Target, the transcobalamin-like C-terminal domain-containing protein of Ligilactobacillus pobuzihii (possibly a single domain of it): MVGCSTNKSNQTTKPNNQISVTYQLQNNGKKIAEKKVHTKKNAKVITGLKKAWTVKDKEGMITSIDGHQQDTDKNIFWTYTINDKTIKKGAQEQKVKNNDKVTFNLSKYQDD

Starting antibody Fv: VH: EVQLVESGGGLVQPGGSLRLSCAASGLTFIIFDLRWVRQAPGKGLEWVSLIDFLNDIQYADSVKGRFIISRHNSKNILYLQMNSLRAEDTAVYFCARSYSGGMLGVWGQGTAVTVSA VL: DIQLTQSPSFLSASVGDRVTITCRASQGIDDDLAWYQQKPGRAPKLLIYAADNLYSGVPSRFSGSGSGTVFTLTISSLQPEDFATYYCQQSEDEPVTFGQGTKLEIK

Computed backbone of the complex, before any changes:
Amino acid sequence: MVGCSTNKSNQTTKPNNQISVTYQLQNNGKKIAEKKVHTKKNAKVITGLKKAWTVKDKEGMITSIDGHQQDTDKNIFWTYTINDKTIKKGAQEQKVKNNDKVTFNLSKYQDD
Amino acid sequence: EVQLVESGGGLVQPGGSLRLSCAASGLTFIIFDLRWVRQAPGKGLEWVSLIDFLNDIQYADSVKGRFIISRHNSKNILYLQMNSLRAEDTAVYFCARSYSGGMLGVWGQGTAVTVSA
Amino acid sequence: DIQLTQSPSFLSASVGDRVTITCRASQGIDDDLAWYQQKPGRAPKLLIYAADNLYSGVPSRFSGSGSGTVFTLTISSLQPEDFATYYCQQSEDEPVTFGQGTKLEIK
């Protein structure tokens, strides 16, 4: 009795203009969500974030991610890093690279 | 309601000093970049200085060594100390706030500085 | 520093016209380009950021486009309140720089 099974490898390569970026959400430094996102090469930080979760922004500032709202009266803000480095450009201006880890953290910021 | 209000402008002789203030209401400075931008009479916009949310400071070459930017986040005040003033410093000075980077979403109404003998 | 050159420097148009203002950068700035409107005696007001994103509260007749070195601001149907000077501004590199301005007058 001969079982004949042909396994064909179906390998799909990404187009050269596609990248993979990991987005993580934190609340006070504690991980609350993480998603891997595929975007075009040279996409902005905000692009992948909006693919991963519902994002509200106003006047260039992100105010809510996945229903987690800032509180400006209490100095609670969303900020982000790329590969654990602080980024000076806003999420609408900063580009991502393949295999970047973008971390958004909602936390309280102290005055001087 | 978000407002920035500049003050401290006026008439000053060449070589003199002025300190400009920019007070915020309805907004915070903590995670924002703050800038001074000036406009000479009948001229375009010229960037003057930046203090970013990490407190890194930059100046336009034309004012470097004469102007000092600073801020007091808990009082929501931005300052520009202008020393050794020259006639070409005559302008309306605006303060502006950006979330980060160079997007200037919030501007004050400006304070006029005239440097004349 | 990155230089921005606007064209035209001066534009006269009628209410209802479609107008286009061009901003050219001395080097590539991706889409890190903003547009501002300034009326006489007032502070500039942000219209467009990141080349083509409409700022909150800006009428939809304003739109931006472009990337790299050439950018445009378009007003699809000119209104009387659109009489102003328009500036482009780059944020790819510090220091941020502005175009020389385009004065738009209503016929």
């Amino acid at each position: 009795m001969v079982g004949c099974s042909t396994n064909k490898s179906n390998q799909t390569t990404k187009p050269n203009n596609q990248i993979s970026v990991t987005y993580q959400l934190q609340n006070n430094g504690k991980k609350i969500a993480e998603k891997k996102v595929h975007t075009k090469k040279n996409a902005k930080v905000i692009t992948g974030l909006k693919k991963a979760w519902t994002v509200k922004d106003k006047e260039g500032m992100i105010t809510s991610i996945d229903g987690h709202q800032q509180d400006t009266d209490k100095n609670i803000f969303w900020t982000y890093t790329i590969n654990d480095k602080t980024i000076k450009k806003g999420a609408q201006e900063q580009k991502v690279k393949n295999n970047d880890k973008v971390t958004f953290n909602l936390s309280k910021y102290q005055d001087d | 309601e978000v407002q920035l209000v500049e003050s401290g402008g006026g008439l000053v002789q060449p070589g003199g000093s002025l300190r400009l203030s920019c007070a915020a209401s309805g907004l915070t400075f903590i995670i924002f970049d703050l800038r001074w931008v000036r406009q000479a009479p009948g001229k375009g916009l010229e960037w003057v200085s930046l203090i970013d949310f990490l407190n890194d400071i930059q100046y336009a070459d034309s004012v470097k060594g004469r102007f000092i930017i600073s801020r007091h986040n808990s009082k929501n005040i931005l300052y520009l100390q202008m020393n050794s003033l020259r006639a070409e410093d005559t302008a309306v000075y605006f303060c502006a706030r950006s979330y980060s980077g160079g997007m200037l979403g919030v501007w004050g109404q400006g304070t006029a500085v005239t440097v004349s003998a | 520093d990155i230089q921005l050159t606007q064209s035209p420097s001066f534009l006269s148009a009628s209410v209802g016209d479609r107008v286009t203002i061009t901003c050219r950068a001395s080097q590539g700035i991706d889409d890190d380009l903003a547009w501002y409107q300034q009326k006489p005696g007032r502070a500039p007001k942000l219209l467009i950021y990141a080349a083509d994103n409409l700022y909150s509260g800006v009428p939809s007749r304003f739109s931006g486009s472009g990337s790299g070195t050439v950018f445009t601001l378009t007003i699809s149907s000119l209104q009387p309140e659109d009489f102003a000077t328009y500036y482009c501004q780059q944020s790819e590199d510090e220091p941020v720089t502005f175009g020389q301005g385009t004065k738009l007058e209503i016929k």

The site combined strand residues, among them Met61, Phe77 and Thr79, with loops rich in charge. Target residues carry no prefix here, while H: and L: mark the antibody's heavy and light chains, each numbered sequentially. At the outset, CDR-H1 lay against Met61, Phe77 and Tyr109, and CDR-H2 surrounded Lys88, forming salt bridges through H:Asp52 and H:Asp56. Acidic light-chain residues faced Lys44, Lys89 and Lys95, while other light-chain side chains met Glu59, Gln92 and Glu93.

All structures and outcomes described here were computed, and no affinity was measured. Each design was made from, and compared with, the best one so far, called the template.

The design H:Phe32Asp/L:Tyr55His came out behind in the prediction. H:Phe32 in CDR-H1 had packed against Met61, whereas the aspartate found no stable partner. In CDR-L2, the histidine stayed against Glu59 and added a hydrogen bond to it. A carboxylate is a poor match for methionine's nonpolar side chain, so the lost ring was the likelier cause, although the replacements were not separated.

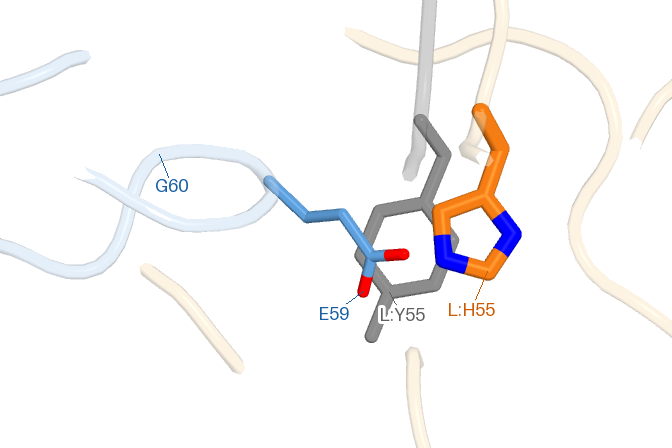
L:Tyr55His near Glu59 and Gly60, with the old side chain in gray, the new one in orange and target residues in blue. Dashes in these pictures mark polar contacts in a single prediction; the text goes by what most predictions agree on, which may be fewer bonds.

H:Leu54Tyr/L:Asp30Gly underperformed in silico. The tyrosine in CDR-H2 covered Thr86 and Lys88 as leucine had, but its neighbor H:Phe53 lost contact with both. Glycine in CDR-L1 gave up the salt bridge to Lys95 and only grazed that residue. Either crowding in the heavy-chain loop or the missing charge could have been responsible.

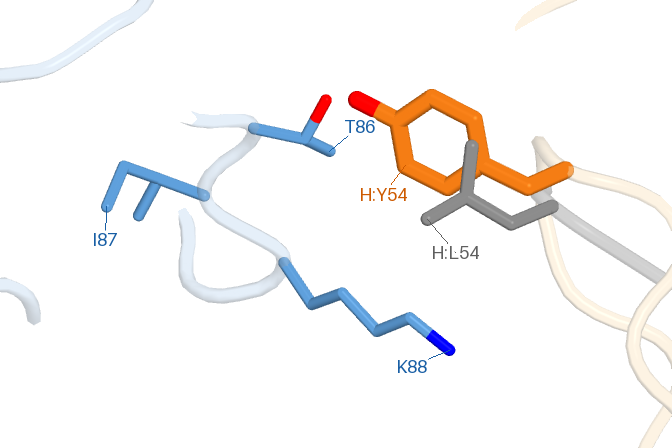
H:Leu54Tyr beside Thr86, Ile87 and Lys88.

With H:Ser100Phe, the prediction was essentially unchanged. This CDR-H3 serine had only brushed Gly90 and Glu93. The phenylalanine rested on Gly90 and formed a backbone-to-backbone hydrogen bond with it, a bond that requires no aromatic ring. The closer contact brought no evident gain, and the template kept its serine.

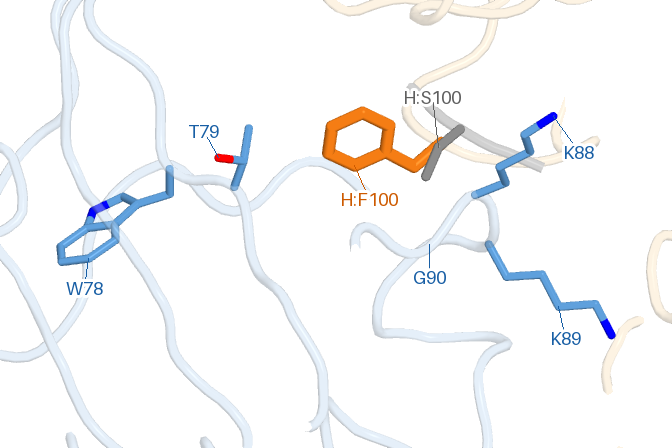
H:Ser100Phe with Trp78, Thr79, Lys88, Lys89 and Gly90.

H:Ile31Gly/L:Asp32Ser fell behind the template in the prediction. Glycine in CDR-H1 removed the nonpolar bulk that had lain on Phe77 and Tyr109. Serine in CDR-L1 relieved an awkward approach between L:Asp32 and the like-charged Glu93, but forfeited salt bridges to Lys44 and Lys89. These losses apparently outweighed both that relief and a new hydrogen bond from the H:Phe53 backbone to Tyr109.

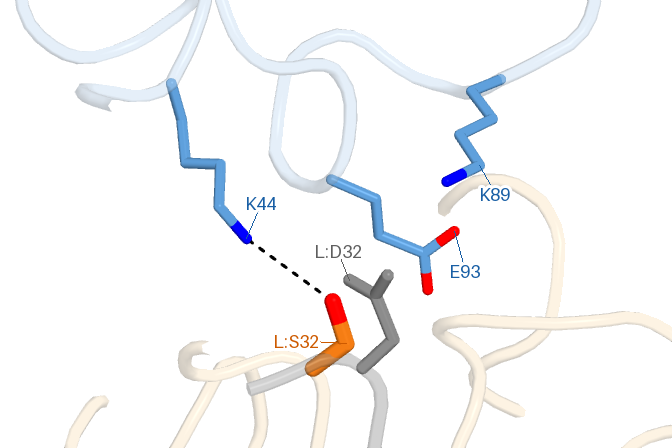
L:Asp32Ser among Lys44, Lys89 and Glu93.

H:Phe53Trp outperformed the starting antibody in silico and became the template. Phenylalanine had packed on Thr86 and Lys88, while tryptophan spanned Thr86 and the strand residue Thr79. H:Ile30 also gained contact with Phe77, although H:Ile31 left Tyr109 and L:Glu92 lost its salt bridge to Lys89. As the sole replacement, tryptophan accounted for the gain, probably because its broader ring covered more of the threonine surface.

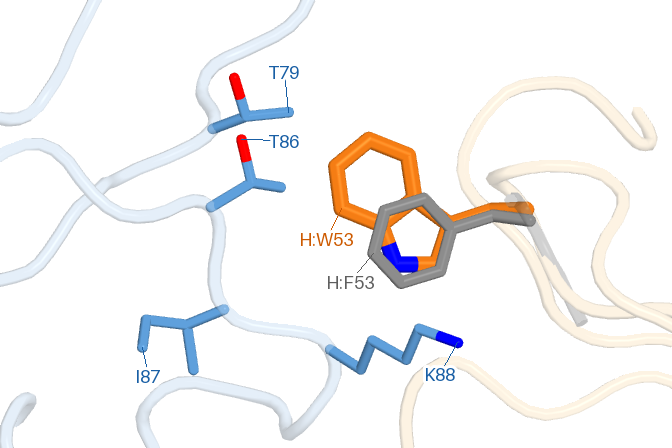
H:Phe53Trp alongside Thr79, Thr86, Ile87 and Lys88.

H:Ile30Val/L:Tyr55Lys came out ahead in the prediction, and both replacements were carried forward. Valine, one carbon smaller, kept isoleucine's contacts with Asn75, Phe77 and Asp111. Lysine lay against Glu59 as tyrosine had, and H:Met103 and L:Ala50 gained contact with Gln92. A positive charge may have suited the neighborhood of Glu59, but no salt bridge appeared there, and neither replacement could be credited alone.

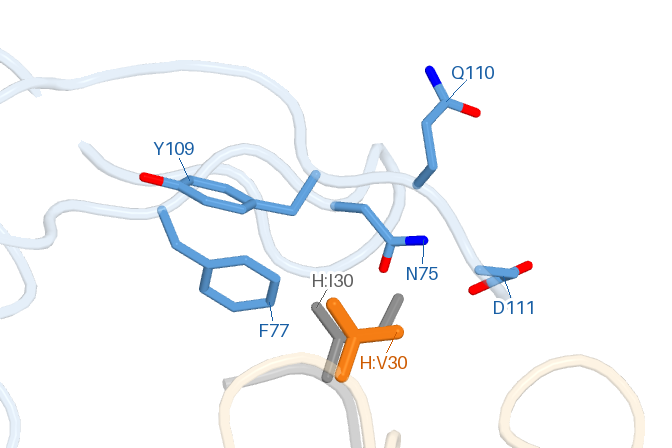
H:Ile30Val with Asn75, Phe77, Tyr109, Gln110 and Asp111.

Against this new template, H:Trp53Phe/L:Glu92Tyr underperformed in silico. By now the tryptophan was also packing on Lys88 and hydrogen bonding to its backbone. Phenylalanine, which lacks the indole NH, lost that bond and the reach to Thr79. Tyrosine in CDR-L3 preserved a backbone hydrogen bond to Lys89 but not glutamate's salt bridge to Lys95. The result agreed with the earlier preference for tryptophan, though the lost charge may have contributed.

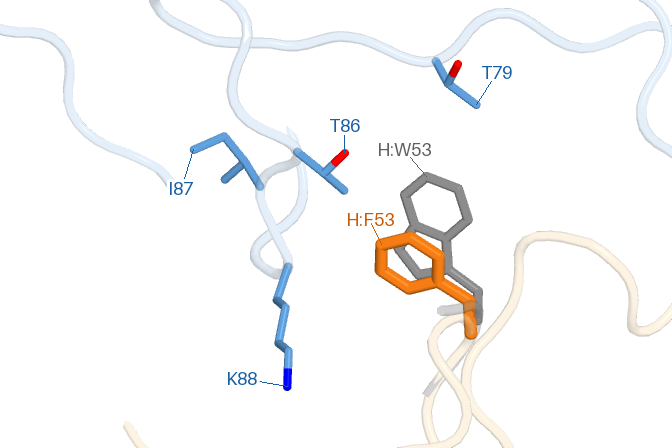
H:Trp53Phe next to Thr79, Thr86, Ile87 and Lys88.

H:Asp56Pro/H:Tyr99Ser came out far behind in the prediction. Proline abolished the packing and salt bridge between H:Asp56 and Lys88, and H:Trp53 lost its hold on Thr79 and the Lys88 backbone. A new salt bridge from H:Asp33 to Lys88 did not rescue the design. At H:99 in CDR-H3, neither tyrosine nor serine touched the target consistently, so any effect there was presumably indirect.

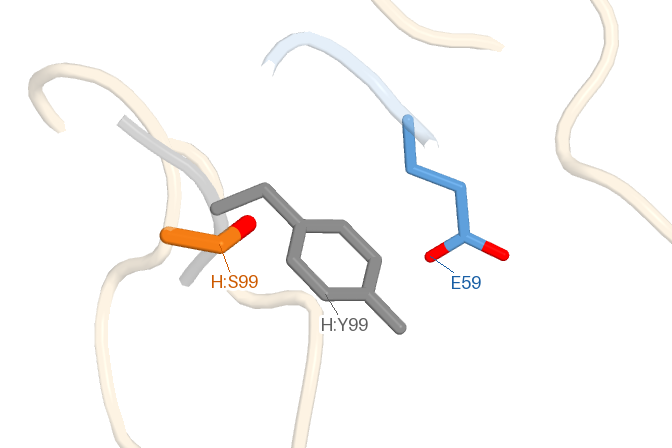
H:Tyr99Ser shown with Glu59.

The CDR-L3 design L:Ser91Asp/L:Glu92Leu underperformed in silico. L:Ser91 had hydrogen bonded to Glu93, and aspartate instead set one negative charge beside another. Leucine retained the backbone bond to Lys89 but could not pair with Lys95. Both replacements plausibly worsened the charge match, one by adding an acid near an acid and the other by removing one near a base.

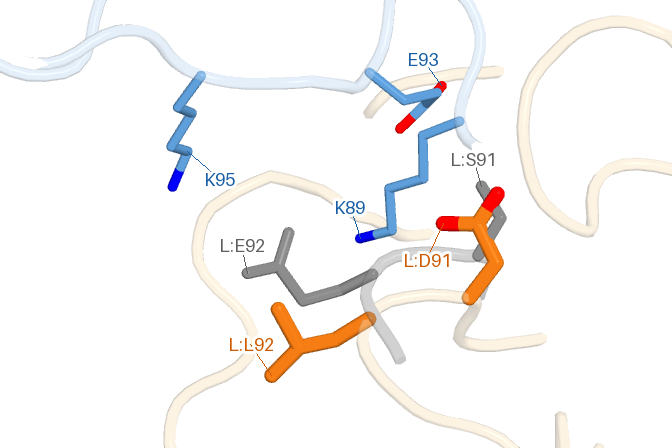
L:Ser91Asp/L:Glu92Leu facing Lys89, Glu93 and Lys95.

The prediction placed H:Ile31Met/L:Asp30Leu behind the template. Methionine kept the contact with Phe77 and extended to Tyr109, which H:Trp53 also reached. Leucine still lay against Lys95 but lacked the salt bridge that L:Asp30 made to Lys44 in this template. The missing charge was a plausible cause, although H:Val30 also slipped from Asn75 and Asp111, and H:Leu54 from Thr86.

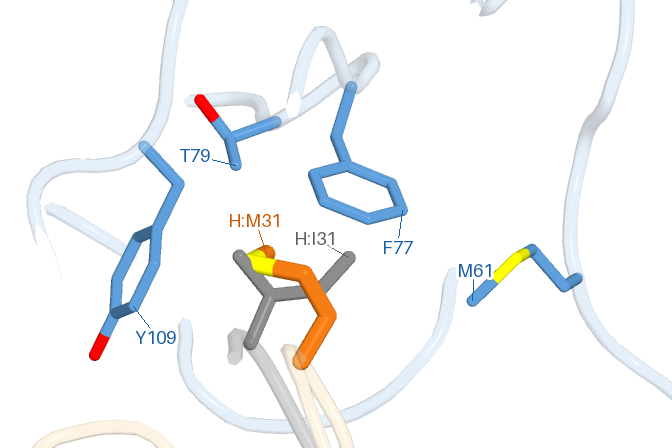
H:Ile31Met with Met61, Phe77, Thr79 and Tyr109.

H:Asp56Ala, made on its own, underperformed in silico. Alanine was too short to pack on Lys88 and had no charge to pair with it, and elsewhere H:Met103 lost contact with Gln92. This design isolated the value of the aspartate and suggested that Lys88 was better served with this acidic partner in place, even though H:Asp52 remained in the loop.

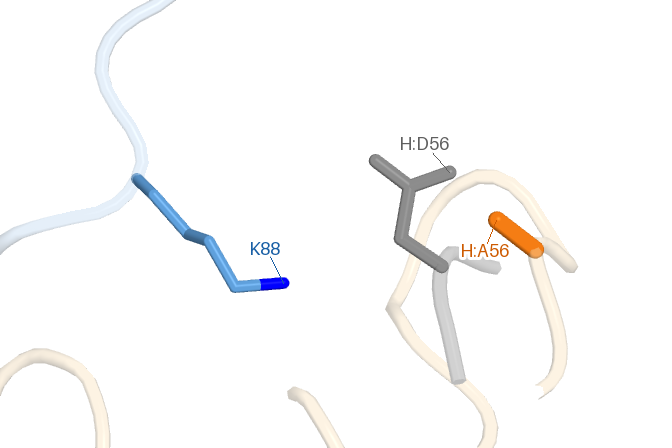
H:Asp56Ala opposite Lys88.

For H:Asp56Met/L:Tyr49Thr, the outcome was far behind the template in the prediction. Methionine, despite its length, made no lasting contact with Lys88, and the H:Trp53 hydrogen bond to that residue's backbone disappeared. In the light-chain framework, threonine failed to reach Glu59, on which tyrosine had rested. New salt bridges from L:Asp32 to Lys89 and from L:Lys55 to Glu59 did not compensate for what seemed to be damage on both chains.

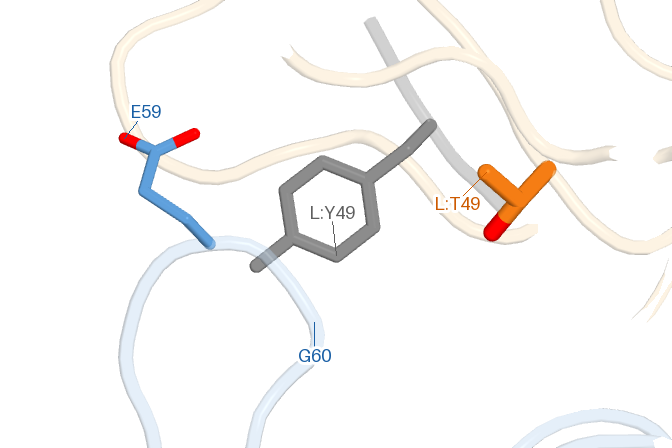
L:Tyr49Thr near Glu59 and Gly60.

H:Gly102Pro/L:Lys55Asp underperformed by a wide margin in silico. Proline in CDR-H3 packed on Glu93, which glycine had scarcely met, while the aspartate all but lost contact with Glu59. CDR-H3 gained hydrogen bonds to the backbones of Trp78 and Gly90, but H:Trp53 and H:Asp56 loosened around Lys88. Reversing the charge beside Glu59 was a likely penalty, and proline may also have restricted a backbone that needed glycine's freedom.

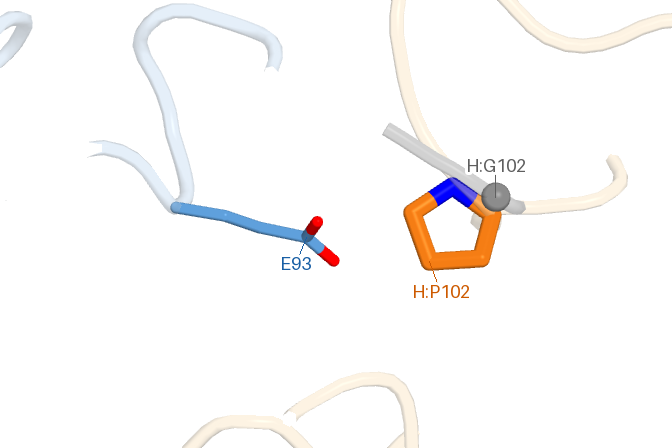
H:Gly102Pro beside Glu93.

L:Lys55Tyr/L:Val96Ile came out behind in the prediction. The restored tyrosine packed on Glu59 just as lysine had, and neither residue at L:96 in CDR-L3 engaged the target steadily. Contacts were lost elsewhere, between H:Val30 and Asp111, H:Asp56 and Lys88, and H:Met103 and Gln92. The result was consistent with a preference for lysine at L:55, but the local contacts did not explain it.

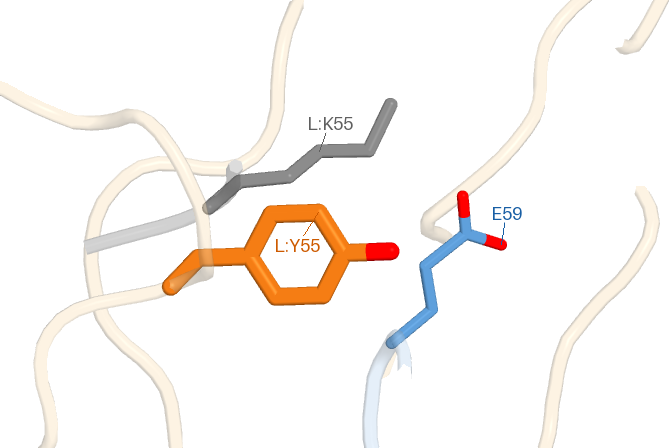
L:Lys55Tyr next to Glu59.

In silico, H:Asp56Tyr/L:Ser91Tyr underperformed heavily. The new rings packed on Lys88 and Glu93, respectively, but at the expense of aspartate's salt bridge and serine's hydrogen bond. H:Trp53 again lost its bond to the Lys88 backbone. At these charged target residues, aromatic bulk appeared to be a poor substitute for a small, well-placed polar group.

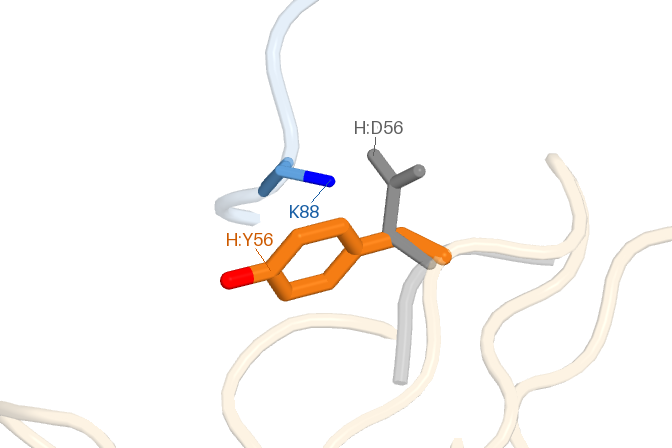
H:Asp56Tyr against Lys88.

H:Met103Pro/H:Gly105Pro outperformed the template in silico and succeeded it. Methionine had packed on Gly60, Gln92 and Glu93, whereas H:Pro103 merely skimmed Glu59. H:Pro105 packed on Glu59, where glycine had made no stable contact. Earlier in CDR-H3, H:Tyr99 gained a hydrogen bond to the Trp78 backbone, and H:Ser100 met Lys89 and bonded backbone to backbone with Gly90. The design advanced even though H:Trp53 left Thr79 and L:Asp30 lost its Lys44 salt bridge and Lys95 packing. The prolines may together have held the loop in a shape that fitted the target.

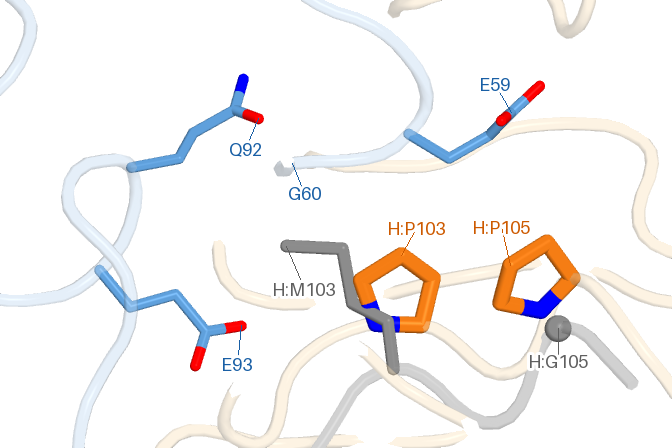
H:Met103Pro/H:Gly105Pro with Glu59, Gly60, Gln92 and Glu93.

H:Phe32Leu/H:Pro103Val came out far behind this template in the prediction. H:Phe32 had covered both Met61 and Phe77, and leucine, though also hydrophobic, held neither. Valine gained a backbone hydrogen bond to Glu93 but lacked proline's constraint on the loop. The lost packing echoed the aspartate design at H:32 and suggested a need for the ring itself, although a looser CDR-H3 could have shared the blame.

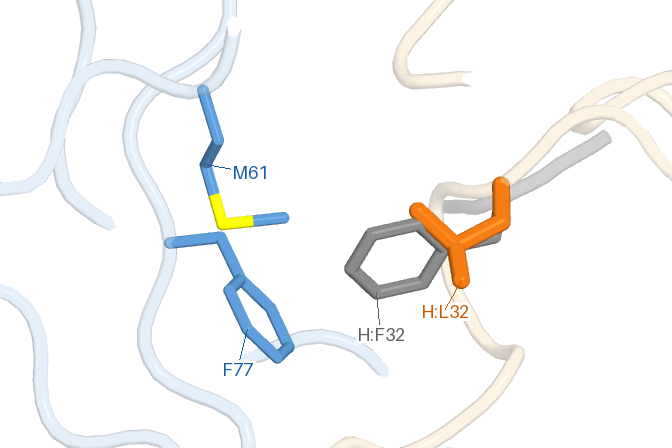
H:Phe32Leu near Met61 and Phe77.

H:Ser100Asn/L:Tyr49Phe came out level in the prediction, and the template was retained. Asparagine kept the Lys89 contact and the backbone bond to Gly90, and packed on Lys88 where serine had hydrogen bonded to its backbone. Phenylalanine rested on Glu59 as tyrosine had, while L:Ala50 left Gln92. The hydroxyl at L:49 thus seemed dispensable, and H:100 again appeared tolerant, perhaps because it bonded to Gly90 through its main chain.

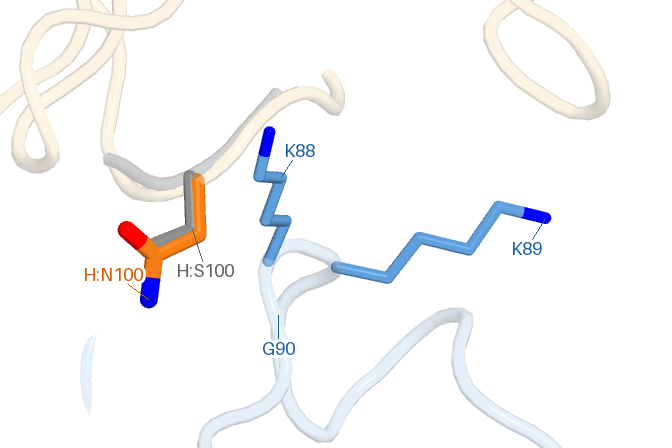
H:Ser100Asn alongside Lys88, Lys89 and Gly90.

The best design overall was H:Ile30Val/H:Phe53Trp/H:Met103Pro/H:Gly105Pro/L:Tyr55Lys. It came out far ahead of the starting antibody in the prediction, with a confidently modelled interface.

Its sequence: VH: EVQLVESGGGLVQPGGSLRLSCAASGLTFVIFDLRWVRQAPGKGLEWVSLIDWLNDIQYADSVKGRFIISRHNSKNILYLQMNSLRAEDTAVYFCARSYSGGPLPVWGQGTAVTVSA VL: DIQLTQSPSFLSASVGDRVTITCRASQGIDDDLAWYQQKPGRAPKLLIYAADNLKSGVPSRFSGSGSGTVFTLTISSLQPEDFATYYCQQSEDEPVTFGQGTKLEIK

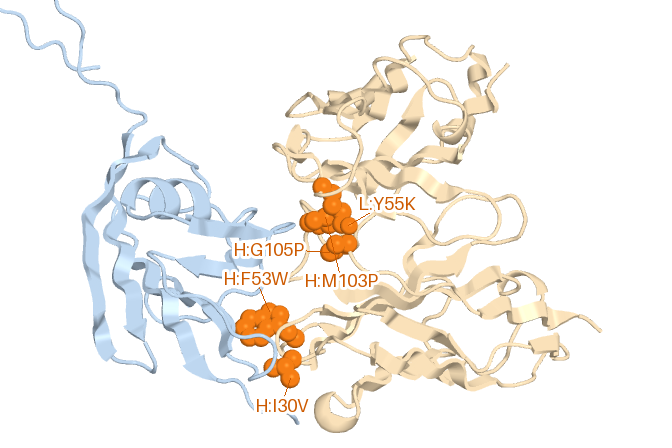
The whole final complex, with the target in pale blue, the antibody in pale orange and side chains that differ from the start as orange spheres.

On the nonpolar patch of Met61, Phe77 and Tyr109, the predictions favored an aromatic ring at H:32, supported by aliphatic side chains at H:30 and H:31. Around Thr86 and Lys88, they favored tryptophan at H:53 and aspartate at H:56, the only preferences established by single replacements, with H:Asp52 and H:Leu54 completing the contact. In CDR-H3, they favored prolines at H:103 and H:105 as a pair, in a loop that hydrogen bonded to the backbones of Trp78, Lys88 and Gly90, while H:100 accepted varied side chains.

On the light chain, the predictions favored keeping acids at L:30, L:32 and L:92, toward Lys44, Lys89 and Lys95, with L:Asp31 also pairing with Lys44. Glu93 was best met by a small hydrogen-bonding residue at L:91, and Glu59 by an aromatic ring at L:49 and lysine at L:55, although these preferences all rested on combined replacements. The changes to avoid were stripping bulk from the nonpolar patch, placing new acids beside Glu59 or Glu93, and giving up a carboxylate that faced a lysine, most clearly the one at H:56.